The target is a LuxR family transcriptional regulator from Actinomycetes, possibly a single domain of the full protein. Its site is a group of β-strands and neighboring loops, against which a 90-residue helical minibinder was modelled.

Target sequence: MEKISLTALARQHLDIARDGNGGRSAHTIFGGHEHALRQTLIALADGNELAEHESPGEATLQVLLGRVRLVAEQASWDGMAGDHLIIPSTRHSLKALADSVVLLTVVKQPAR

Starting binder sequence: SMTYAERFRELYEELVPLIRRRYDEKDARSLLAALDTALAEVESADPEDSKDMFLDKADELMDLFEQFAGGNARELIEILRSYRRRVEQQ

Predicted starting complex, target first:
């Protein structure tokens, strides 16, 4: 059984994002080549983004720190610490409106 | 015959010039930082774990490159997938 402090990792990765990492840092909380489930902690310094893409499967996003905006084709959602979003299957991007950390959870669809 | 760590460094050496050439400075910093971290982890793994570590880090990089660069990461992801496939078959 493995214990991980999301609070400690969030602070660490926000510092890394600010310090020469192009404003972005990520850490895999759970995953591996044998697992469909992947959880990634992503830190974004203020004004930084995750690029527009489609989700590879069912996905949720939890805001751990700060404030973010998820932008899809004709809609957007703003979230703050403690908020949770079911990520749309359409193309979307994510922008940090302040120094922010999110937990992304994905169940990847098997490729055939 | 190459170790899994040596093979991951071969992948690294193929990706670095593409990232520097194809991406603006800010995106390149994020992509290279992820790649540097993955290489360090694979190279520090115990030999009995190095195949699994290679596969894990390749999958993590494909996800991160898509998150950071989206559709512009397609070539990088295809290279990662090619190396991953060859290692998985060994």
């Amino acid at each position: 059984m493995e214990k991980i402090s999301l609070t400690a990792l969030a602070r660490q990765h926000l510092d890394i994002a600010r310090d020469g990492n192009g404003g972005r840092s990520a850490h895999t909380i759970f995953g591996g080549h044998e697992h469909a489930l992947r959880q990634t902690l992503i830190a974004l310094a203020d004004g930084n983004e995750l690029a527009e893409h489609e989700s590879p499967g069912e996905a949720t996003l939890q805001v751990l720190l700060g404030r973010v905006r998820l932008v899809a084709e004709q809609a957007s959602w703003d979230g703050m610490a403690g908020d949770h979003l079911i990520i749309p299957s359409t193309r979307h991007s994510l922008k940090a409106l302040a120094d922010s950390v999110v937990l992304l959870t994905v169940v990847k669809q098997p490729a055939r | 015959s190459m170790t899994y760590a040596e093979r991951f460094r071969e992948l690294y050496e193929e990706l670095v010039p593409l990232i520097r050439r194809r991406y603006d400075e800010k995106d390149a910093r994020s992509l290279l930082a992820a790649l540097d971290t993955a290489l360090a982890e694979v190279e520090s793994a115990d030999p009995e774990d190095s195949k699994d570590m290679f596969l894990d880090k390749a999958d993590e990089l494909m996800d991160l490159f898509e998150q950071f660069a989206g559709g512009n990461a397609r070539e990088l992801i295809e290279i990662l997938r090619s190396y991953r496939r060859r290692v998985e078959q060994q």

All structures and outcomes here were computed, not measured in a laboratory.

At the start, binder helix 2 met target Asn21, Gly22, Arg24 and Asn48. Helix 3 ran from target His33, past Thr28 and the basic pair Arg38 and Lys108, to Leu50, Ala51 and His53. Each mutant was made from, and compared with, the best design at that point, called the parent sequence.

## Mutant 1: Glu60Gln and Ala69Val

With Glu60Gln and Ala69Val, the binder was predicted to hold the target about as tightly as the parent sequence did. Gln60 still lay against target Thr28 and added a hydrogen bond to the Gly31 backbone, while residue 69 only grazed target Ala51 either way. The charge at position 60 appeared dispensable. Neither mutation was kept.

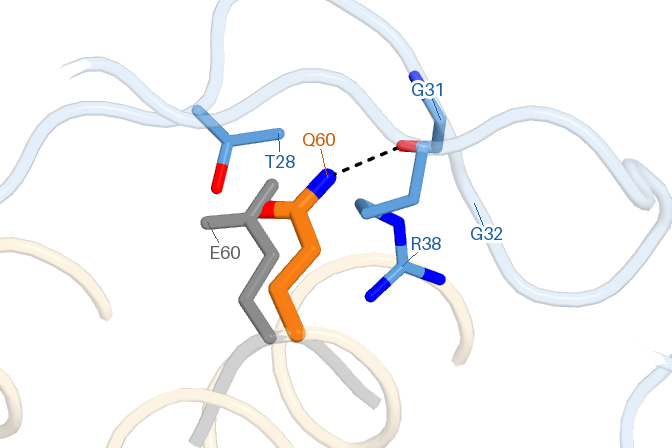
Glu60Gln beside target Thr28, Gly31 and Arg38, with the old side chain gray, the new one orange and target residues blue. Throughout, dashed lines are the polar contacts of just the one model drawn; the text goes by what most predictions agree on, which may be fewer bonds.

## Mutant 2: Asp27Gln and Asp56Ser

Against the parent sequence, Asp27Gln with Asp56Ser roughly tied on predicted affinity and was set aside. Gln27 replaced a salt bridge to target Arg24 with a hydrogen bond. Ser56 lost the bond to the side chain of target His33 but retained the backbone bond and the packing on Gly32, which may have been enough.

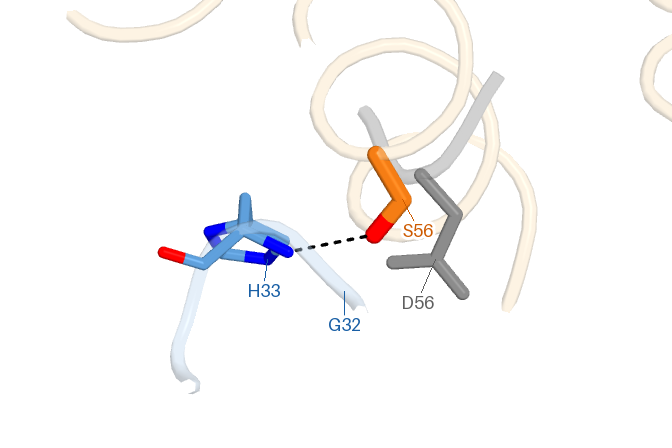
Asp56Ser with target Gly32 and His33.

## Mutant 3: Asp56Asn and Glu60Thr

Asp56Asn with Glu60Thr gave a binder computed to be far looser, and both were dropped. Asn56 held the target His33 backbone but lost its side chain and Gly32. Thr60 exchanged packing on target Thr28 for hydrogen bonds to Thr28 and Arg38. The new bonds apparently did not repay the lost contacts, though either mutation could have been responsible.

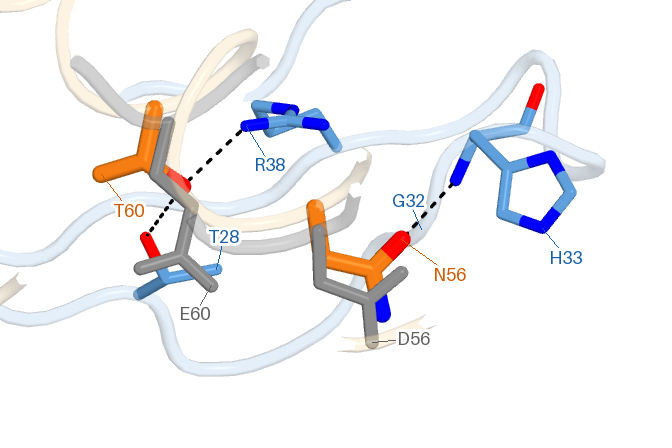
Asp56Asn and Glu60Thr with target Thr28, Gly32, His33 and Arg38.

## Mutant 4: Leu55His and Glu60Ser

Given Leu55His and Glu60Ser, binding was expected to diminish, so the parent sequence stood. His55 rested on target His33 as leucine had. Ser60, like threonine, hydrogen-bonded to target Thr28 instead of packing there, suggesting that a longer side chain suited this position. Binder Asp59 gained salt bridges to target Arg38 and Lys108, while binder Asp63 lost its bridge to Lys108.

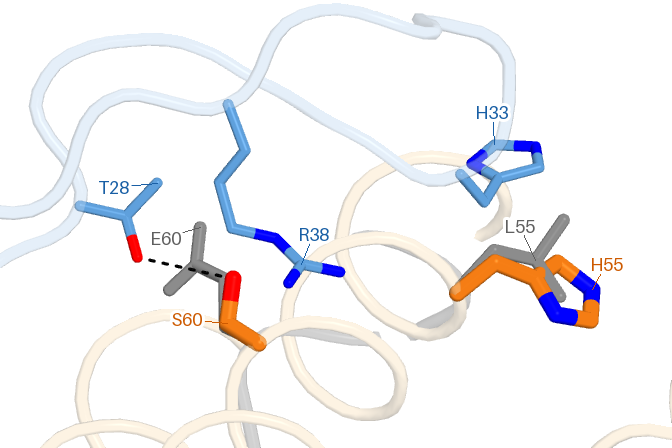
Glu60Ser and Leu55His with target Thr28, His33 and Arg38.

## Mutant 5: Lys26Leu and Asp27Asn

The Lys26Leu and Asp27Asn mutant was predicted to bind much like the parent sequence and was not adopted. Leu26 lost the hydrogen bond to target Asn48 and most of the contact with Gly22. Asn27 hydrogen-bonded to target Arg24, a second sign that a neutral polar group could stand in for the salt bridge.

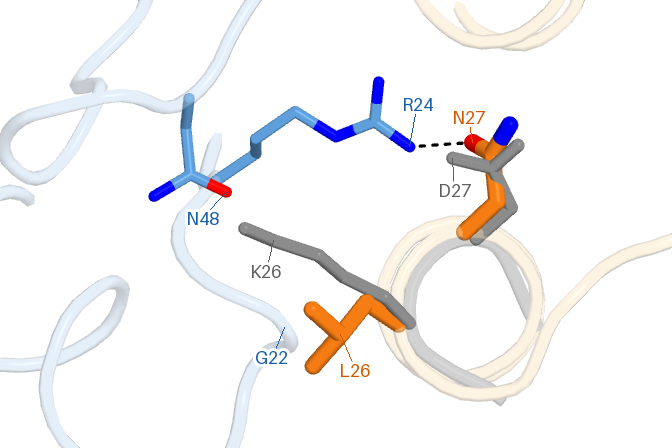
Lys26Leu and Asp27Asn with target Gly22, Arg24 and Asn48.

## Mutant 6: Ser30His and Phe68Trp

Ser30His with Phe68Trp lost heavily on predicted affinity and was discarded. Ser30 had hydrogen-bonded to target Arg24 and the Asn21 backbone, and Phe68 had lain against target Arg24 and Leu50. The mutant could not be placed reliably, so its contacts were unknown. Both replacements were larger, and either might have crowded the space around Arg24.

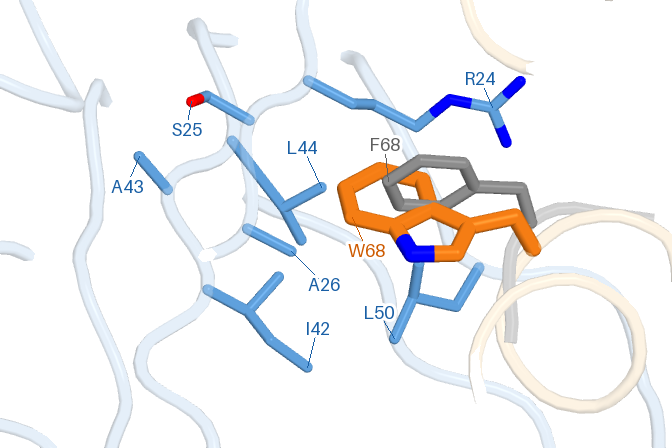
Phe68Trp with target Arg24, Ser25, Ala26, Ile42 and Leu50.

## Mutant 7: Arg29Lys and Leu64Ile

Arg29Lys with Leu64Ile yielded a binder modelled as tighter, which became the parent sequence. Lys29, like arginine, only skimmed the target loop from Gly20 to Gly22, and Ile64 kept leucine's contact with target Ala26. The gains came nearby: binder Gln67 now packed against target Leu50, and binder Phe68 against target Ser25 and Ala26. The β-branched isoleucine may have seated helix 3 better, but its effect was not separated from that of Lys29.

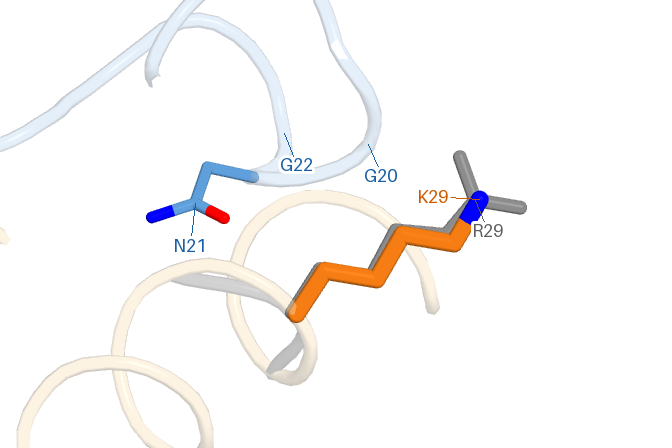
Arg29Lys with target Gly20, Asn21 and Gly22.

## Mutant 8: Leu55Gln and Phe68Asp

With Leu55Gln and Phe68Asp, expected binding fell sharply, and neither was retained. No dependable arrangement of the complex emerged. Leu55 had touched target His33, while Phe68 had covered target Arg24, Ser25, Ala26 and Leu50. Replacing that ring with a small carboxylate, which is costly to bury, was a plausible cause, although Gln55 may have contributed.

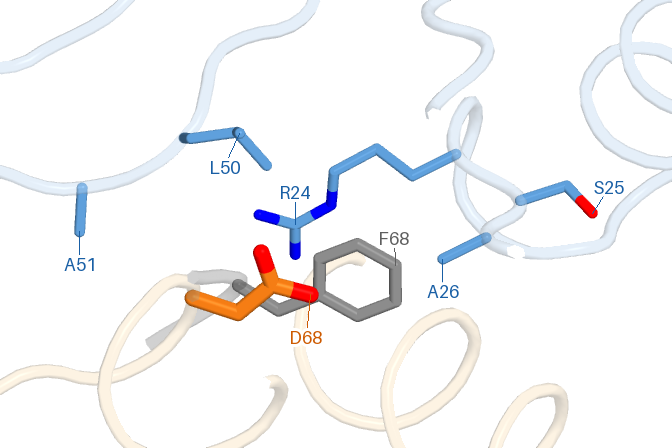
Phe68Asp with target Arg24, Ser25, Ala26 and Leu50.

## Mutant 9: Glu60Lys and Gly70Pro

Glu60Lys and Gly70Pro were predicted to make binding far looser and were rejected. Glu60 had packed on target Thr28, and Gly70 had sat in a binder loop at the edge of target residues 51 to 53. The mutant's placement was too uncertain to assign contacts. Lysine might have been repelled by target Arg38, or proline might have distorted the turn after helix 3.

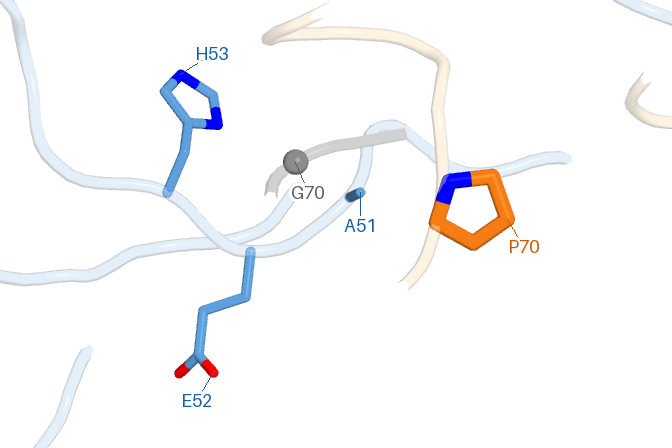
Gly70Pro, overlaid on the parent's pose, with target Ala51, Glu52 and His53.

## Mutant 10: Lys26Glu and Ser30Met

Against the parent sequence, Lys26Glu with Ser30Met lost by a wide margin on computed affinity and went no further. Glu26 left target Gly22 and Asn48, making a backbone hydrogen bond to Arg24 instead. Met30 still touched target Arg24 but could not supply serine's hydrogen bonds. Binder Gln67 and Phe68 also lost their respective bonds to target His53 and Arg24, suggesting that the disturbance spread to helix 3.

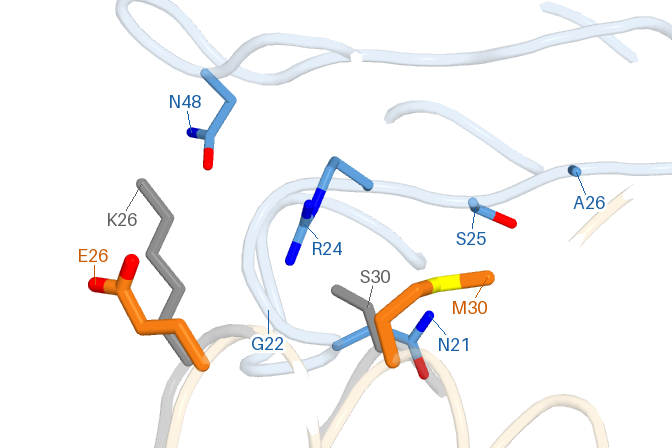
Ser30Met and Lys26Glu with target Asn21, Gly22, Arg24 and Asn48.

## Mutant 11: Asp52Glu and Ile64Lys

Asp52Glu with Ile64Lys came out far looser in the prediction and was not kept. Glu52 traded packing on target His33 for a hydrogen bond and remained near the like-charged Glu34. Lys64 still lay on target Ala26 and even bonded to its backbone, while binder Ser30 lost packing on target Arg24. These modest changes did not explain so large a drop; partly burying a charge at position 64 might.

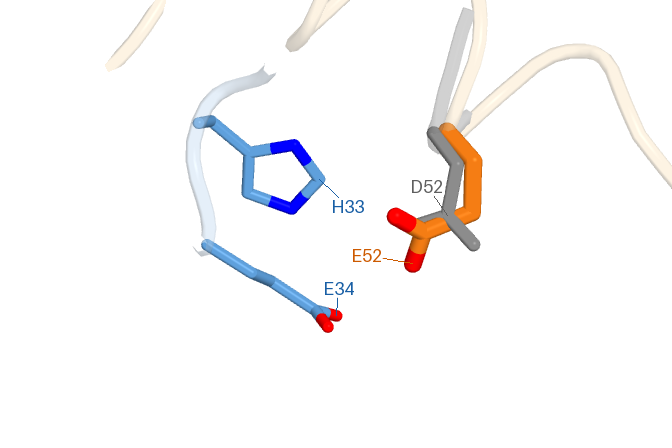
Asp52Glu with target His33 and Glu34.

## Mutant 12: Leu55Tyr and Gly71His

Given Leu55Tyr and Gly71His, expected binding was essentially unaltered, and the parent sequence stayed. Tyr55 took over leucine's contact with target His33, so the position seemed to have room for a ring. Gly71 had brushed target Glu52, and His71 added only glancing contact with target His53 and Arg91.

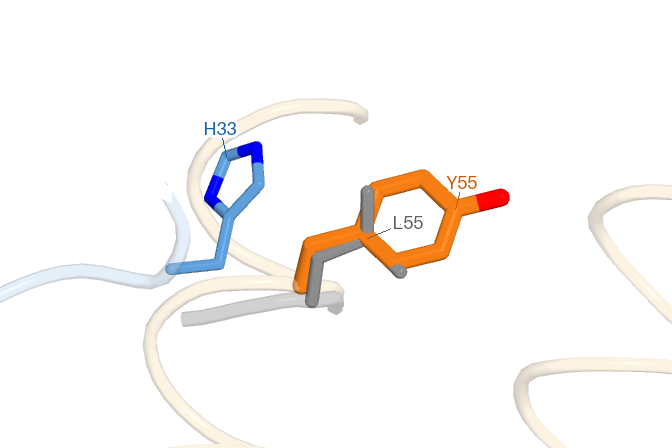
Leu55Tyr with target His33.

## Mutant 13: Asp59Asn and Glu66Asp

The binder carrying Asp59Asn and Glu66Asp was predicted to bind much more loosely and was dropped. Residue 59 still met target His33, residue 66 still met target His53, and binder Glu60 gained a hydrogen bond to target Thr28, so the contacts offered no explanation. Losing a negative charge near target Arg38, or shortening residue 66, could have mattered.

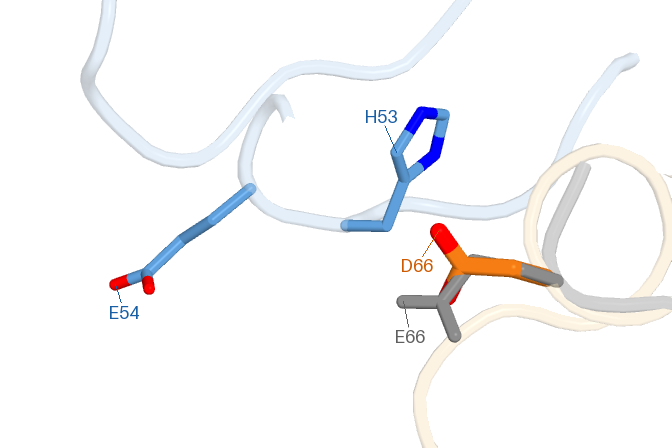
Glu66Asp with target His53 and Glu54.

## Mutant 14: Ala45Val and Gln67Tyr

Ala45Val with Gln67Tyr won on predicted affinity and became the parent sequence. Gln67 had packed on target Ile42, Leu50 and Leu104 and hydrogen-bonded to His53. Tyr67 instead lay against target Thr40, Ile42, His53 and Leu104, preserving the backbone bond to Ala51. Binder Asp59 also gained a salt bridge to target Arg38. An aromatic ring plausibly suited this largely nonpolar patch. Residue 45 made no lasting target contact in either form, though an indirect contribution remained possible.

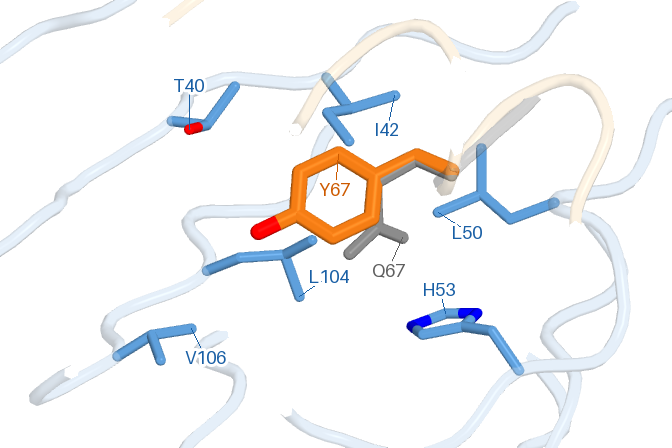
Gln67Tyr with target Thr40, Ile42, Leu50, His53 and Leu104.

## Mutant 15: Asp46Pro and Asn72Arg

Asp46Pro with Asn72Arg was modelled as on par with the parent sequence and was passed over. Neither original residue had a steady target contact. Pro46 made none either, and Arg72 just reached target Ala51, consistent with both positions lying outside the main interface.

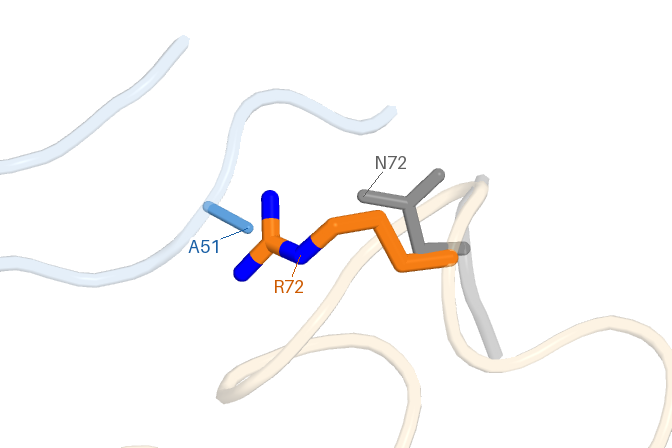
Asn72Arg with target Ala51.

## Mutant 16: Asp52Tyr and Asp56Ala

Given Asp52Tyr and Asp56Ala, weaker binding was expected, and neither was carried forward. Tyr52 kept contact with target His33 and added packing and a hydrogen bond to Glu34. Ala56, however, lost target Gly32 and the hydrogen bonds to His33, and binder Asp59 switched from target Arg38 to the His33 backbone. Since serine had been tolerated at position 56, the missing polar group probably outweighed any gain from tyrosine.

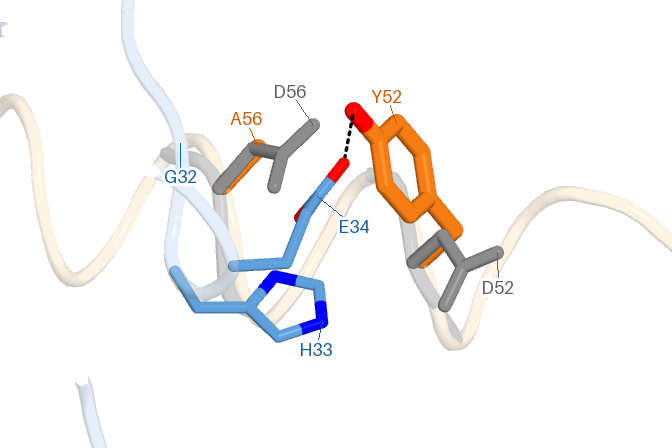
Asp52Tyr and Asp56Ala with target Gly32, His33 and Glu34.

## Mutant 17: Ala69Val and Gly71Asp

With Ala69Val and Gly71Asp, the binder was predicted to bind about as well as the parent sequence, which was retained. Val69 again made only slight contact with target Ala51. Where glycine had grazed target Glu52, Asp71 formed a salt bridge to target Arg91, perhaps too exposed to water to add much.

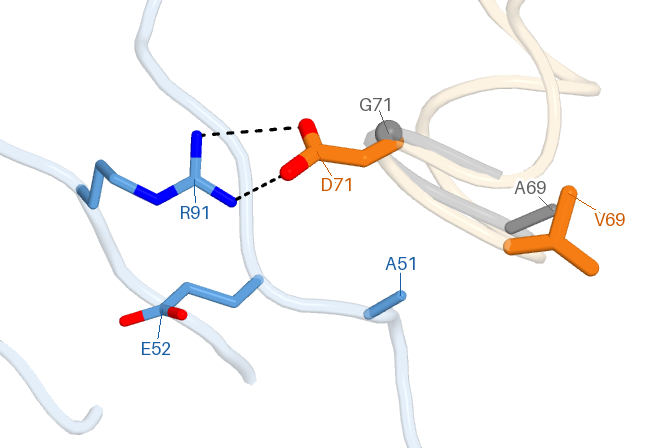
Gly71Asp and Ala69Val with target Ala51, Glu52 and Arg91.

## The best design and what the target favored

The best design was mutant 14, carrying Arg29Lys, Ala45Val, Leu64Ile and Gln67Tyr. It was predicted to bind far better than the starting binder, with a confidently modelled interface.

Final binder sequence: SMTYAERFRELYEELVPLIRRRYDEKDAKSLLAALDTALAEVESVDPEDSKDMFLDKADELMDIFEYFAGGNARELIEILRSYRRRVEQQ

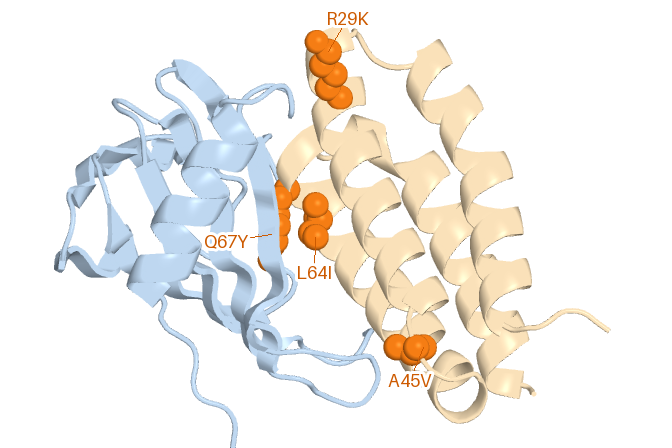
The final complex, with the target pale blue, the binder pale orange and side chains that differ from the start as orange spheres.

Because mutations came in pairs, preferences at single positions remained inferences. The predictions favored a nonpolar cluster at the end of binder helix 3: isoleucine at 64 on target Ala26, tyrosine at 67 over target Thr40, Ile42, His53 and Leu104, and phenylalanine at 68 against target Arg24 to Ala26 and Leu50.

Earlier in that helix, they favored keeping Asp59 and Asp63 opposite the target's basic Arg38 and Lys108 patch, although Asp63 was never varied. Position 60 suited glutamate or glutamine, long enough to pack on target Thr28, and position 56 suited aspartate or serine, which held target Gly32 and the His33 backbone. On helix 2, the preference was for small, polar Ser30, with a hydrogen-bonding partner for target Arg24 at position 27.

The predictions argued against charge at binder positions 64 and 68, extra bulk at 30 or 68, short or positive side chains at 60, alanine or asparagine at 56, and proline at 70. Even the conservative pairing of Asp59Asn and Glu66Asp was costly. The substitutions tried at peripheral positions 46, 69, 71 and 72 left predicted binding about where it was.